# Mutating an antibody Fv against a DUF234 domain-containing protein

The site on this DUF234 domain-containing protein poses a mixed chemical problem. Tryptophans and leucines lie among lysines and histidines, and both a strand and a polar loop present backbone groups for hydrogen bonding. An antibody must cover the nonpolar surface while satisfying the polar atoms beside it.

Target sequence: MFRFTKIGKWWHKDKEIDILALNEKTKEILFAECKWQNKVNALKIAKELAEKTQYVQWHNNKRKETFAIFAKSFSKRINEYEGRKVYCFDLKDLENYWKIFKRKINSGVANLLYN

Starting Fv: VH: QVQLQESGPGLVKPSETLSLTCTVSGGSISNRRAYWGWIRQPPGKGLEWIGSIYHSGITYYNPSLKSRVTISVDTSKNQFSLKMNSMTAADTAVYYCARRDINSDIPSPYLMGFDDDYWGQGTLVTVSS VL: QSALTQPPSVSGAPGQRVAISCTGSSANIGDGDPVHWYQQLPRTAPKLLIYGNKFRASGVPDRFSGSQSGTSASLVITGLQPEDEADYFCQSYDYSLDSTVFGTGTKVTVL

A model of the two together, with the target as the first chain:
């Protein structure tokens, strides 16, 4: 289960990543995009994230990267991109996770969804 | 354009406290995407990072200097300052103030990148009796 | 004992290529922390030249390039010009020291 110690936004010139969450002890980092639209193509978003994350300057040789994509709905879902786990969350997926995951929330993803 | 100007005494006696001020013009020190730093360079030698401050007051110090350094910010005057206690001859250097653009609002001494970098002209501080 | 070591000097004739090494450790460059390069002309403040290992700062000519491999980084100047005569410093973050660290500096002389 992913745990993070810090969370924020990231930018570089005209590039932005909506959510950057990291764990300083485990060197795990989550990159997330919030596309509050219907019929989002998760593969396209993951490709755009992968281009931007090379500019994120944090433990670049040692970190483990994860992607998360938040949308109203998806036209295409994926669960992996170039060795990274990808989580796709729409409103229905979030409702289902709350119903099932009452006893095992470990902070990171649930916090991202509330914000 | 953003400009930085150091001010303060050029001569400090041994054991006394150095006090320098950096005045920012052409932009606001309350920039949410910038850290404000102090760097020094002994004559004929390399650069040493002293510390950095965010406009909120969050500070990061070089651990080798931390015990005798205080960096502060005065947003109403658009200024930030350096105080360094117990000065010795080894502290003789050109002192620069600088702005470092940041790439994240995560509070940390890392995740700093640059689009551009702004330095003051530098001020020589000599420690002599 | 500097965390980042550079040769004290390099030289070349106008039009030649020079390379400046920056040798670090697994706690800084080897961890993947990006390397930045500064140019310091005589009697002036340092100026950012390369950031994030390889990206040129605004207004920096294409003849300046940076790269990183393993625990080391390199700045290359091709087509050396007289105005390139300066001191050059690498910079990184060291996670063991919890500090920004600068390299020892390299003087480039144009013959």
């Amino acid at each position: 289960m992913f745990r993070f110690t810090k969370i924020g936004k990231w930018w570089h010139k005209d590039k932005e990543i909506d959510i950057l969450a990291l764990n300083e002890k485990t060197k795990e980092i989550l990159f997330a995009e919030c596309k509050w639209q219907n019929k989002v193509n998760a593969l396209k978003i993951a490709k755009e994230l992968a281009e931007k994350t090379q500019y994120v300057q944090w433990h670049n040789n040692k970190r483990k990267e994860t992607f998360a994509i938040f949308a109203k709905s998806f036209s295409k879902r994926i669960n992996e991109y170039e060795g990274r786990k990808v989580y796709c969350f729409d409103l229905k997926d979030l409702e289902n996770y709350w119903k099932i995951f009452k006893r095992k929330i470990n902070s990171g993803v649930a916090n991202l969804l509330y914000n | 354009q953003v400009q930085l100007q150091e001010s303060g005494p050029g001569l400090v006696k041994p054991s006394e406290t150095l006090s320098l001020t950096c005045t920012v013009s052409g932009g606001s020190i309350s920039n949410r995407r910038a850290y404000w730093g102090w760097i020094r360079q002994p004559p004929g030698k390399g650069l040493e990072w002293i510390g950095s401050i965010y406009h909120s007051g969050i500070t990061y110090y070089n651990p080798s200097l931390k015990s005798r350094v205080t960096i502060s910010v005065d947003t109403s005057k658009n200024q930030f300052s350096l105080k360094m206690n117990s000065m010795t001859a080894a502290d003789t250097a050109v002192y620069y103030c600088a702005r470092r653009d940041i790439n994240s609002d995560i509070p940390s001494p890392y995740l700093m990148g640059f689009d551009d970098d702004y330095w003051g002209q530098g001020t020589l501080v000599t420690v002599s009796s | 004992q500097s965390a980042l070591t550079q040769p004290p000097s390099v030289s070349g004739a106008p039009g030649q290529r020079v390379a400046i090494s920056c040798t670090g450790s697994s706690a800084n460059i080897g961890d993947g922390d990006p390397v930045h390069w500064y140019q310091q002309l005589p009697r002036t403040a340092p100026k950012l030249l390369i950031y994030g290992n390889k990206f040129r700062a605004s207004g920096v000519p294409d003849r300046f390039s940076g790269s990183q491999s393993g625990t080391s980084a390199s700045l290359v100047i091709t087509g050396l010009q007289p105005e390139d005569e300066a001191d050059y410093f690498c910079q990184s973050y060291d996670y063991s020291l919890d500090s920004t660290v600068f390299g020892t500096g390299t003087k480039v002389t144009v013959l």

Nothing here is measured: all structures and effects on binding are model predictions. Numbering is sequential along each chain rather than by an antibody scheme. Binder residues carry VH or VL, and unprefixed residues belong to the target. Each step mutates the reference, the best design so far, and is compared with it.

## 1. VH L111→F

In the starting Fv, VH L111 of CDR-H3 rests against W58. Phenylalanine brings a predicted gain, and the mutant becomes the reference. The ring keeps W58 and also reaches L20 and L22, probably filling this hydrophobic patch more completely than leucine does.

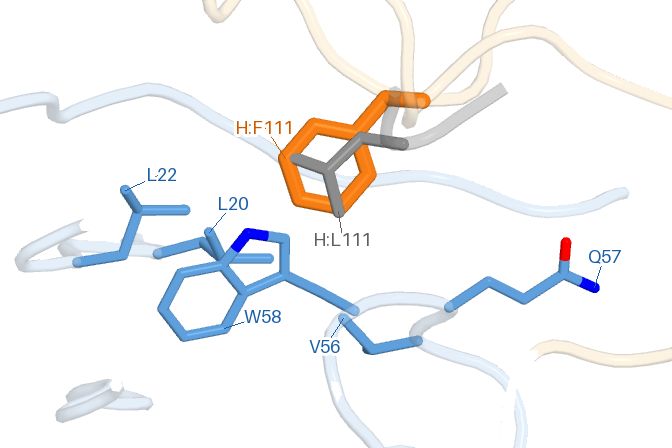
VH L111→F, with the old side chain gray, the new one orange, and target L20, L22, V56, Q57 and W58 blue. Here and below, any dashes link polar atoms that lie close in one sampled model; a bond that most other predictions lack is treated as absent in the text.

## 2. VH N103→S

VH N103 in CDR-H3 touches W10, pairs backbone to backbone with W11, and also hydrogen-bonds to the W11 backbone through its side chain. The predicted loss with serine is large. The W10 contact and backbone pairing survive, but the side-chain bond disappears, suggesting that serine is too short to stand in for the amide.

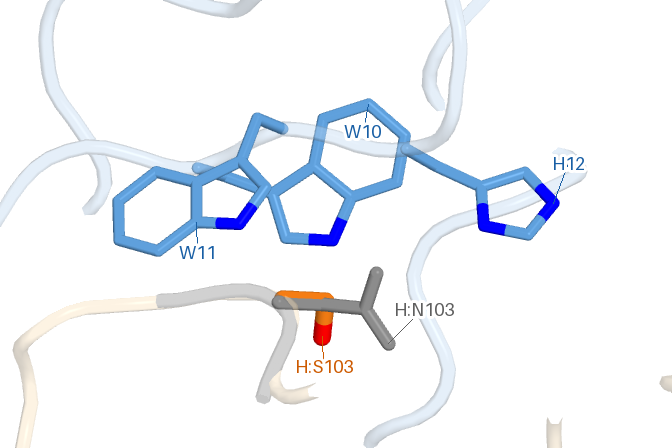
VH N103→S beside target W10, W11 and H12.

## 3. VL T100→W

VL T100 lies in CDR-L3 and has no persistent contact with the target. Predicted binding is essentially unchanged, and threonine stays. Tryptophan finds no stable partner either, so its extra surface apparently goes unused.

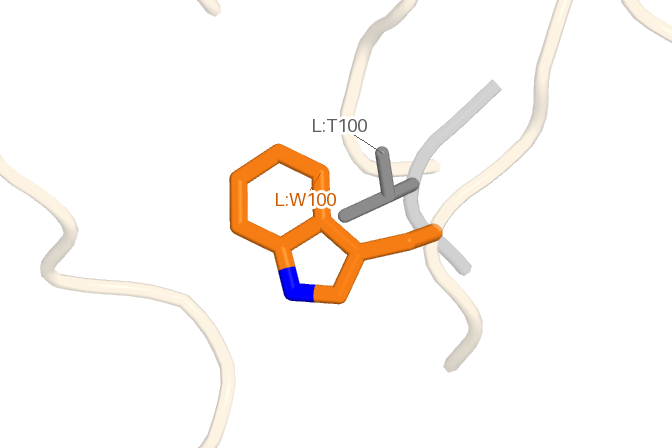
VL T100→W, with no target residue near enough to draw.

## 4. VH D105→E

VH D105 in CDR-H3 lies against K9 and W11 and hydrogen-bonds to the K9 backbone. Lengthening it to glutamate gives a predicted loss. Glutamate retains these interactions and adds a G8 contact and backbone pairing with K9, while contact with W10 passes from VH N103 to VH S104. The contacts do not explain the loss, though ordering a more flexible side chain may carry a cost.

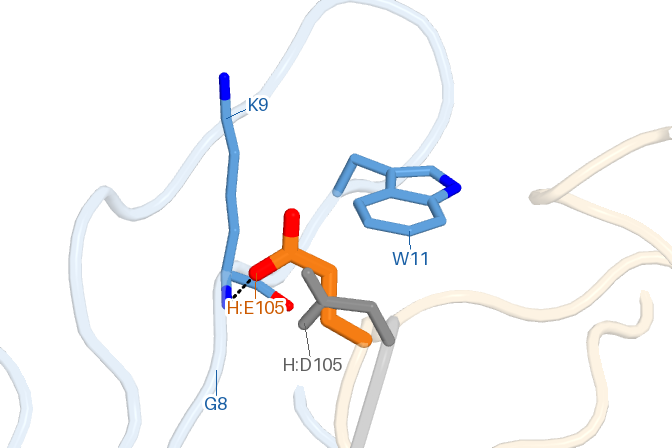
VH D105→E beside target G8, K9 and W11.

## 5. VH D115→P

Near the end of CDR-H3, VH D115 leans on K13 and forms a salt bridge with it. A large predicted loss follows the mutation. Proline makes no lasting target contact, and VH F111 parts from L20. The missing charge pair may contribute, as may distortion of the loop by proline's constrained backbone.

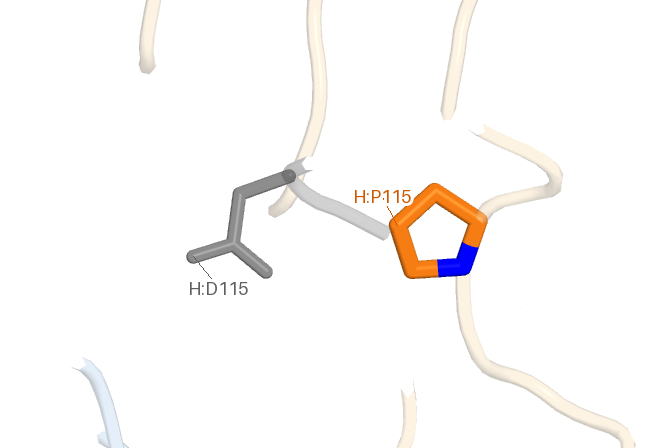
VH D115→P, with the old binder superimposed on the new pose and no target residue near enough to draw.

## 6. VH S104→A

The hydroxyl of VH S104, in CDR-H3, hydrogen-bonds to the K9 backbone. Removing it results in a predicted loss. Alanine touches W10 but cannot make that bond, and the bonds from VH Y110 to E24 and VL S26 to K62 also lapse. A small nonpolar contact seems a poor exchange for a polar link to the strand.

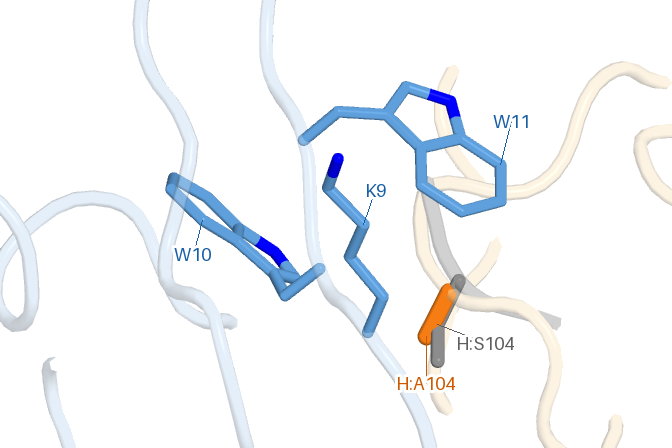
VH S104→A beside target K9, W10 and W11.

## 7. VL D33→G

VL D33 sits in CDR-L1 without a regular partner on the target. Glycine yields a predicted gain and joins VH F111 in the reference. It only grazes Q57, but contacts shift elsewhere: VH P107 settles against K6, VH Y110 moves its hydrogen bond from E24 to H59, VH S104 takes over W10 from VH N103, and VH D105 leaves W11. The benefit is probably indirect, with glycine permitting a loop shape that seats the Fv better.

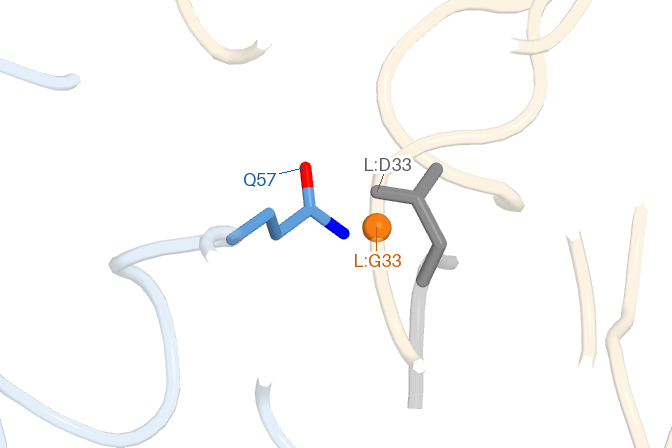
VL D33→G near target Q57.

## 8. VH N103→I

In the current reference, VH N103 lies against W11 and pairs with its backbone. Isoleucine incurs a large predicted loss. The pairing persists, but the residue now touches W10 instead, and VL G52 and VL F55 lose their links to Q57 and H12, respectively. Taken with serine, this suggests that the position needs asparagine's combination of shape and polarity.

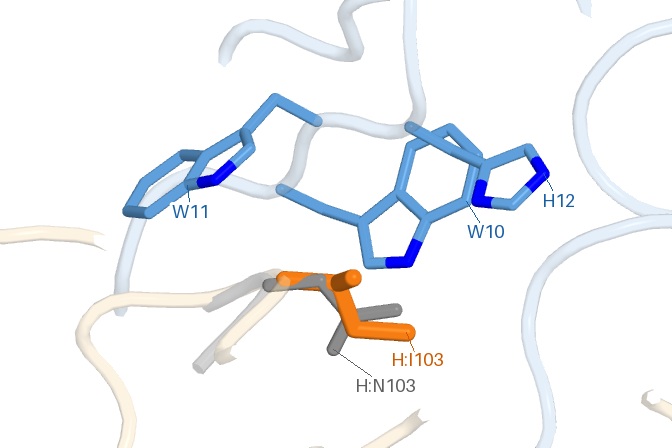
VH N103→I beside target W10, W11 and H12.

## 9. VH D105→I

VH D105 now contacts G8 and hydrogen-bonds to the K9 backbone. The prediction for isoleucine is about level, so aspartate remains. Isoleucine covers G8 and W11 and pairs with K9 through its own backbone. Negative charge thus appears dispensable here, and the glutamate result more likely reflects length or flexibility.

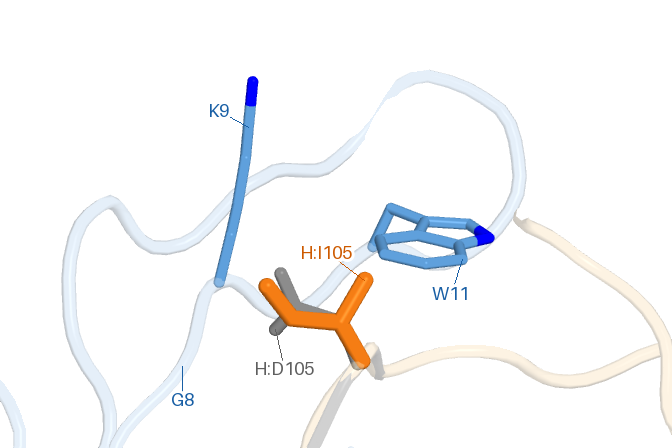
VH D105→I beside target G8, K9 and W11.

## 10. VH P107→F

VH P107 in CDR-H3 rests on K6 and accepts a hydrogen bond from it at the backbone. The outcome is a large predicted loss. Phenylalanine abandons K6 for L20, L22, V56 and W58, much of the patch already served by VH F111, which loses W10. The rings may compete for the same surface and pull the loop out of position.

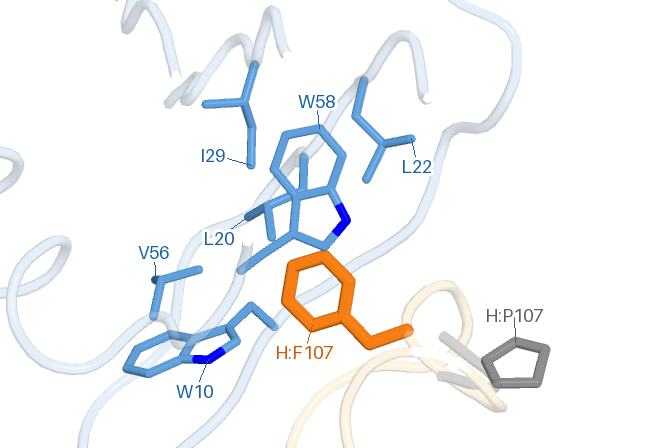
VH P107→F among target W10, L20, L22, I29, V56 and W58, with the old binder superimposed on the new pose.

## 11. VL P34→V

VL P34 of CDR-L1 sits against Q57. With valine, the model predicts a loss. The Q57 contact remains, but the loop's other interactions rearrange: VL S26 releases K62, VL D31 forms a salt bridge with K27, and VL G32 pairs with the N60 backbone. Proline's contribution is plausibly the loop shape it enforces.

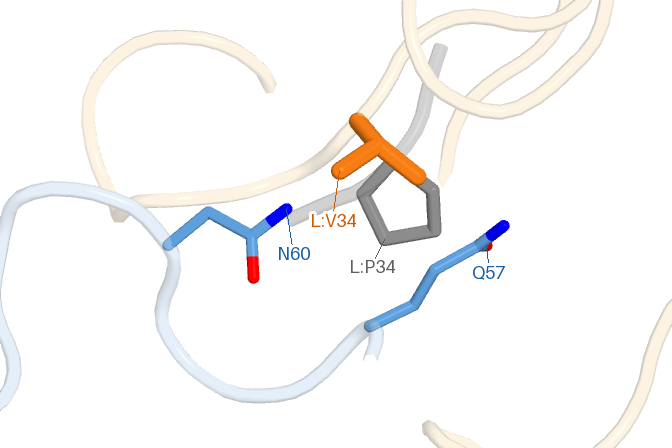
VL P34→V near target Q57 and N60, with the old binder superimposed on the new pose.

## 12. VL D31→Q

VL D31 in CDR-L1 touches and hydrogen-bonds to H59, while its backbone pairs with those of N60 and N61. Glutamine produces a predicted loss. It merely brushes H59 and K62, and the bonds from VL G30 to N61 and from VL S26 and VL Y95 to K62 vanish as well. The short carboxylate probably holds CDR-L1 in register with the target loop.

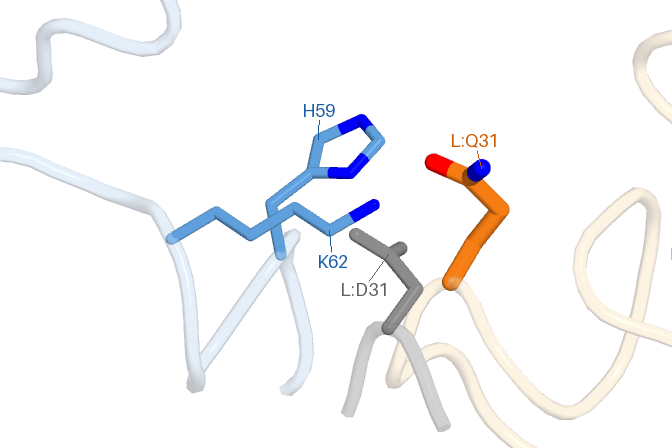
VL D31→Q near target H59 and K62.

## 13. VL G33→S

VL G33 makes only glancing contact with Q57. Adding a serine side chain leads to a predicted loss. Serine has no consistent target contact, and the VH P107 packing against K6 and VH Y110 bond to H59, both acquired in step 7, disappear. Since serine is neutral, glycine's advantage seems to lie in backbone freedom or small size more than in the removal of charge.

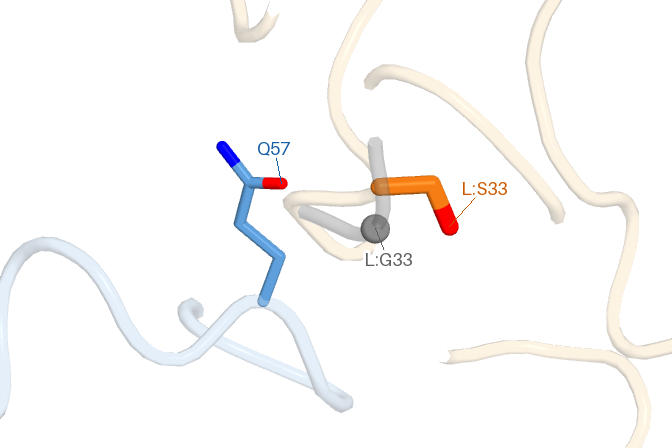
VL G33→S near target Q57.

## 14. VL Y95→H

VL Y95 in CDR-L3 lies against H59 and hydrogen-bonds to K62. The mutation is predicted to be roughly neutral, and the reference keeps tyrosine. Histidine preserves the H59 contact but makes no bond to K62, and VL S26 loses its own. These bonds to a flexible lysine may be worth little.

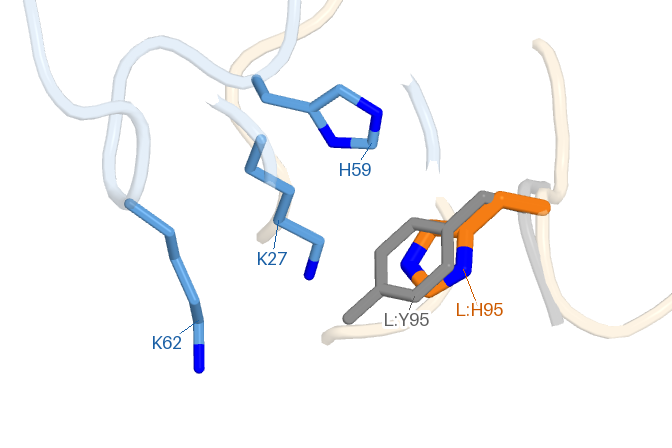
VL Y95→H near target K27, H59 and K62.

## 15. VL P34→R

VL P34, still in contact with Q57, is changed to arginine. This causes a large predicted loss. As with valine, Q57 stays in contact while VH P107 loses its packing against K6 and VL S26 its bond to K62. Both mutations presumably relax the loop. The contacts do not show why arginine costs more, though its bulk and positive charge may suit this lysine-rich site poorly.

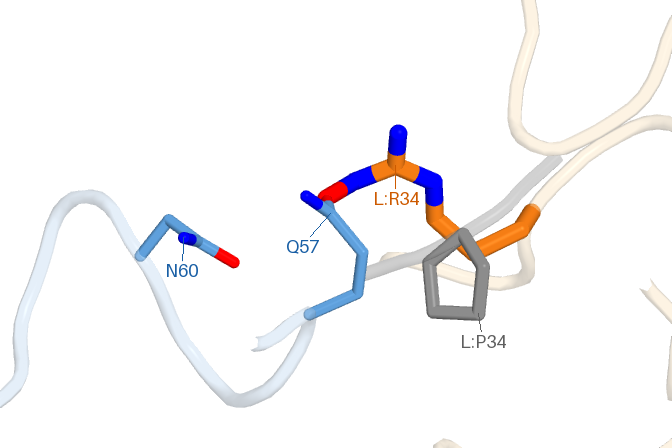
VL P34→R near target Q57 and N60.

## 16. VL D31→V

Valine replaces VL D31, the hydrogen-bonding partner of H59, N60 and N61. The model returns a large predicted loss. Valine scarcely reaches H59, the backbone pairing is gone, and VH R33 ends up near the like-charged K9. Like glutamine, it appears unable to hold the loops together, and its branched, nonpolar side chain may fit this polar stretch even less well.

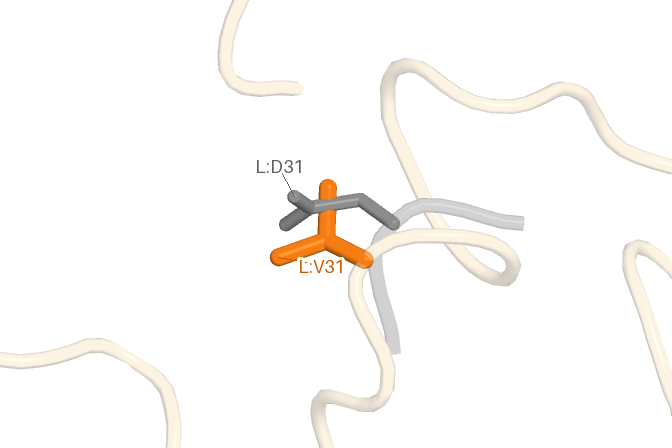
VL D31→V, with the old binder superimposed on the new pose and no target residue near enough to draw.

## The final design and what the target favors

The best design is the reference established in step 7, VH L111→F/VL D33→G. It shows a large predicted gain over the starting Fv, and its interface is modelled with confidence.

Final Fv: VH: QVQLQESGPGLVKPSETLSLTCTVSGGSISNRRAYWGWIRQPPGKGLEWIGSIYHSGITYYNPSLKSRVTISVDTSKNQFSLKMNSMTAADTAVYYCARRDINSDIPSPYFMGFDDDYWGQGTLVTVSS VL: QSALTQPPSVSGAPGQRVAISCTGSSANIGDGGPVHWYQQLPRTAPKLLIYGNKFRASGVPDRFSGSQSGTSASLVITGLQPEDEADYFCQSYDYSLDSTVFGTGTKVTVL

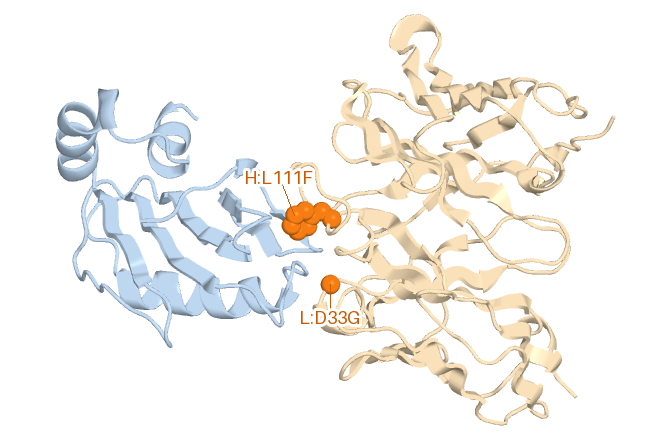
The final complex, with the target pale blue, the binder pale orange, and the side chains changed by VH L111→F/VL D33→G as orange spheres.

The predictions favor a CDR-H3 that follows the target from K6 to W11 and covers the adjoining hydrophobic patch. Along this stretch they prefer asparagine at VH 103, the serine hydroxyl at VH 104 and proline at VH 107, while VH 105 accepts aspartate or isoleucine better than glutamate. Over W10, L20, L22 and W58 they favor the aromatic ring of VH F111, flanked by VH I106 and VH Y110, which are not varied here. Aspartate is preferred to proline at VH 115, although its salt bridge is absent from the final interface.

Against the target loop from Q57 to K62, the predictions favor a CDR-L1 with aspartate at VL 31, glycine at VL 33 and proline at VL 34. VL 95 tolerates either tyrosine or histidine, and tryptophan at VL 100 adds nothing evident. The changes most to be avoided are an extra aromatic ring at VH 107, proline at VH 115, serine or isoleucine at VH 103, valine at VL 31 and arginine at VL 34.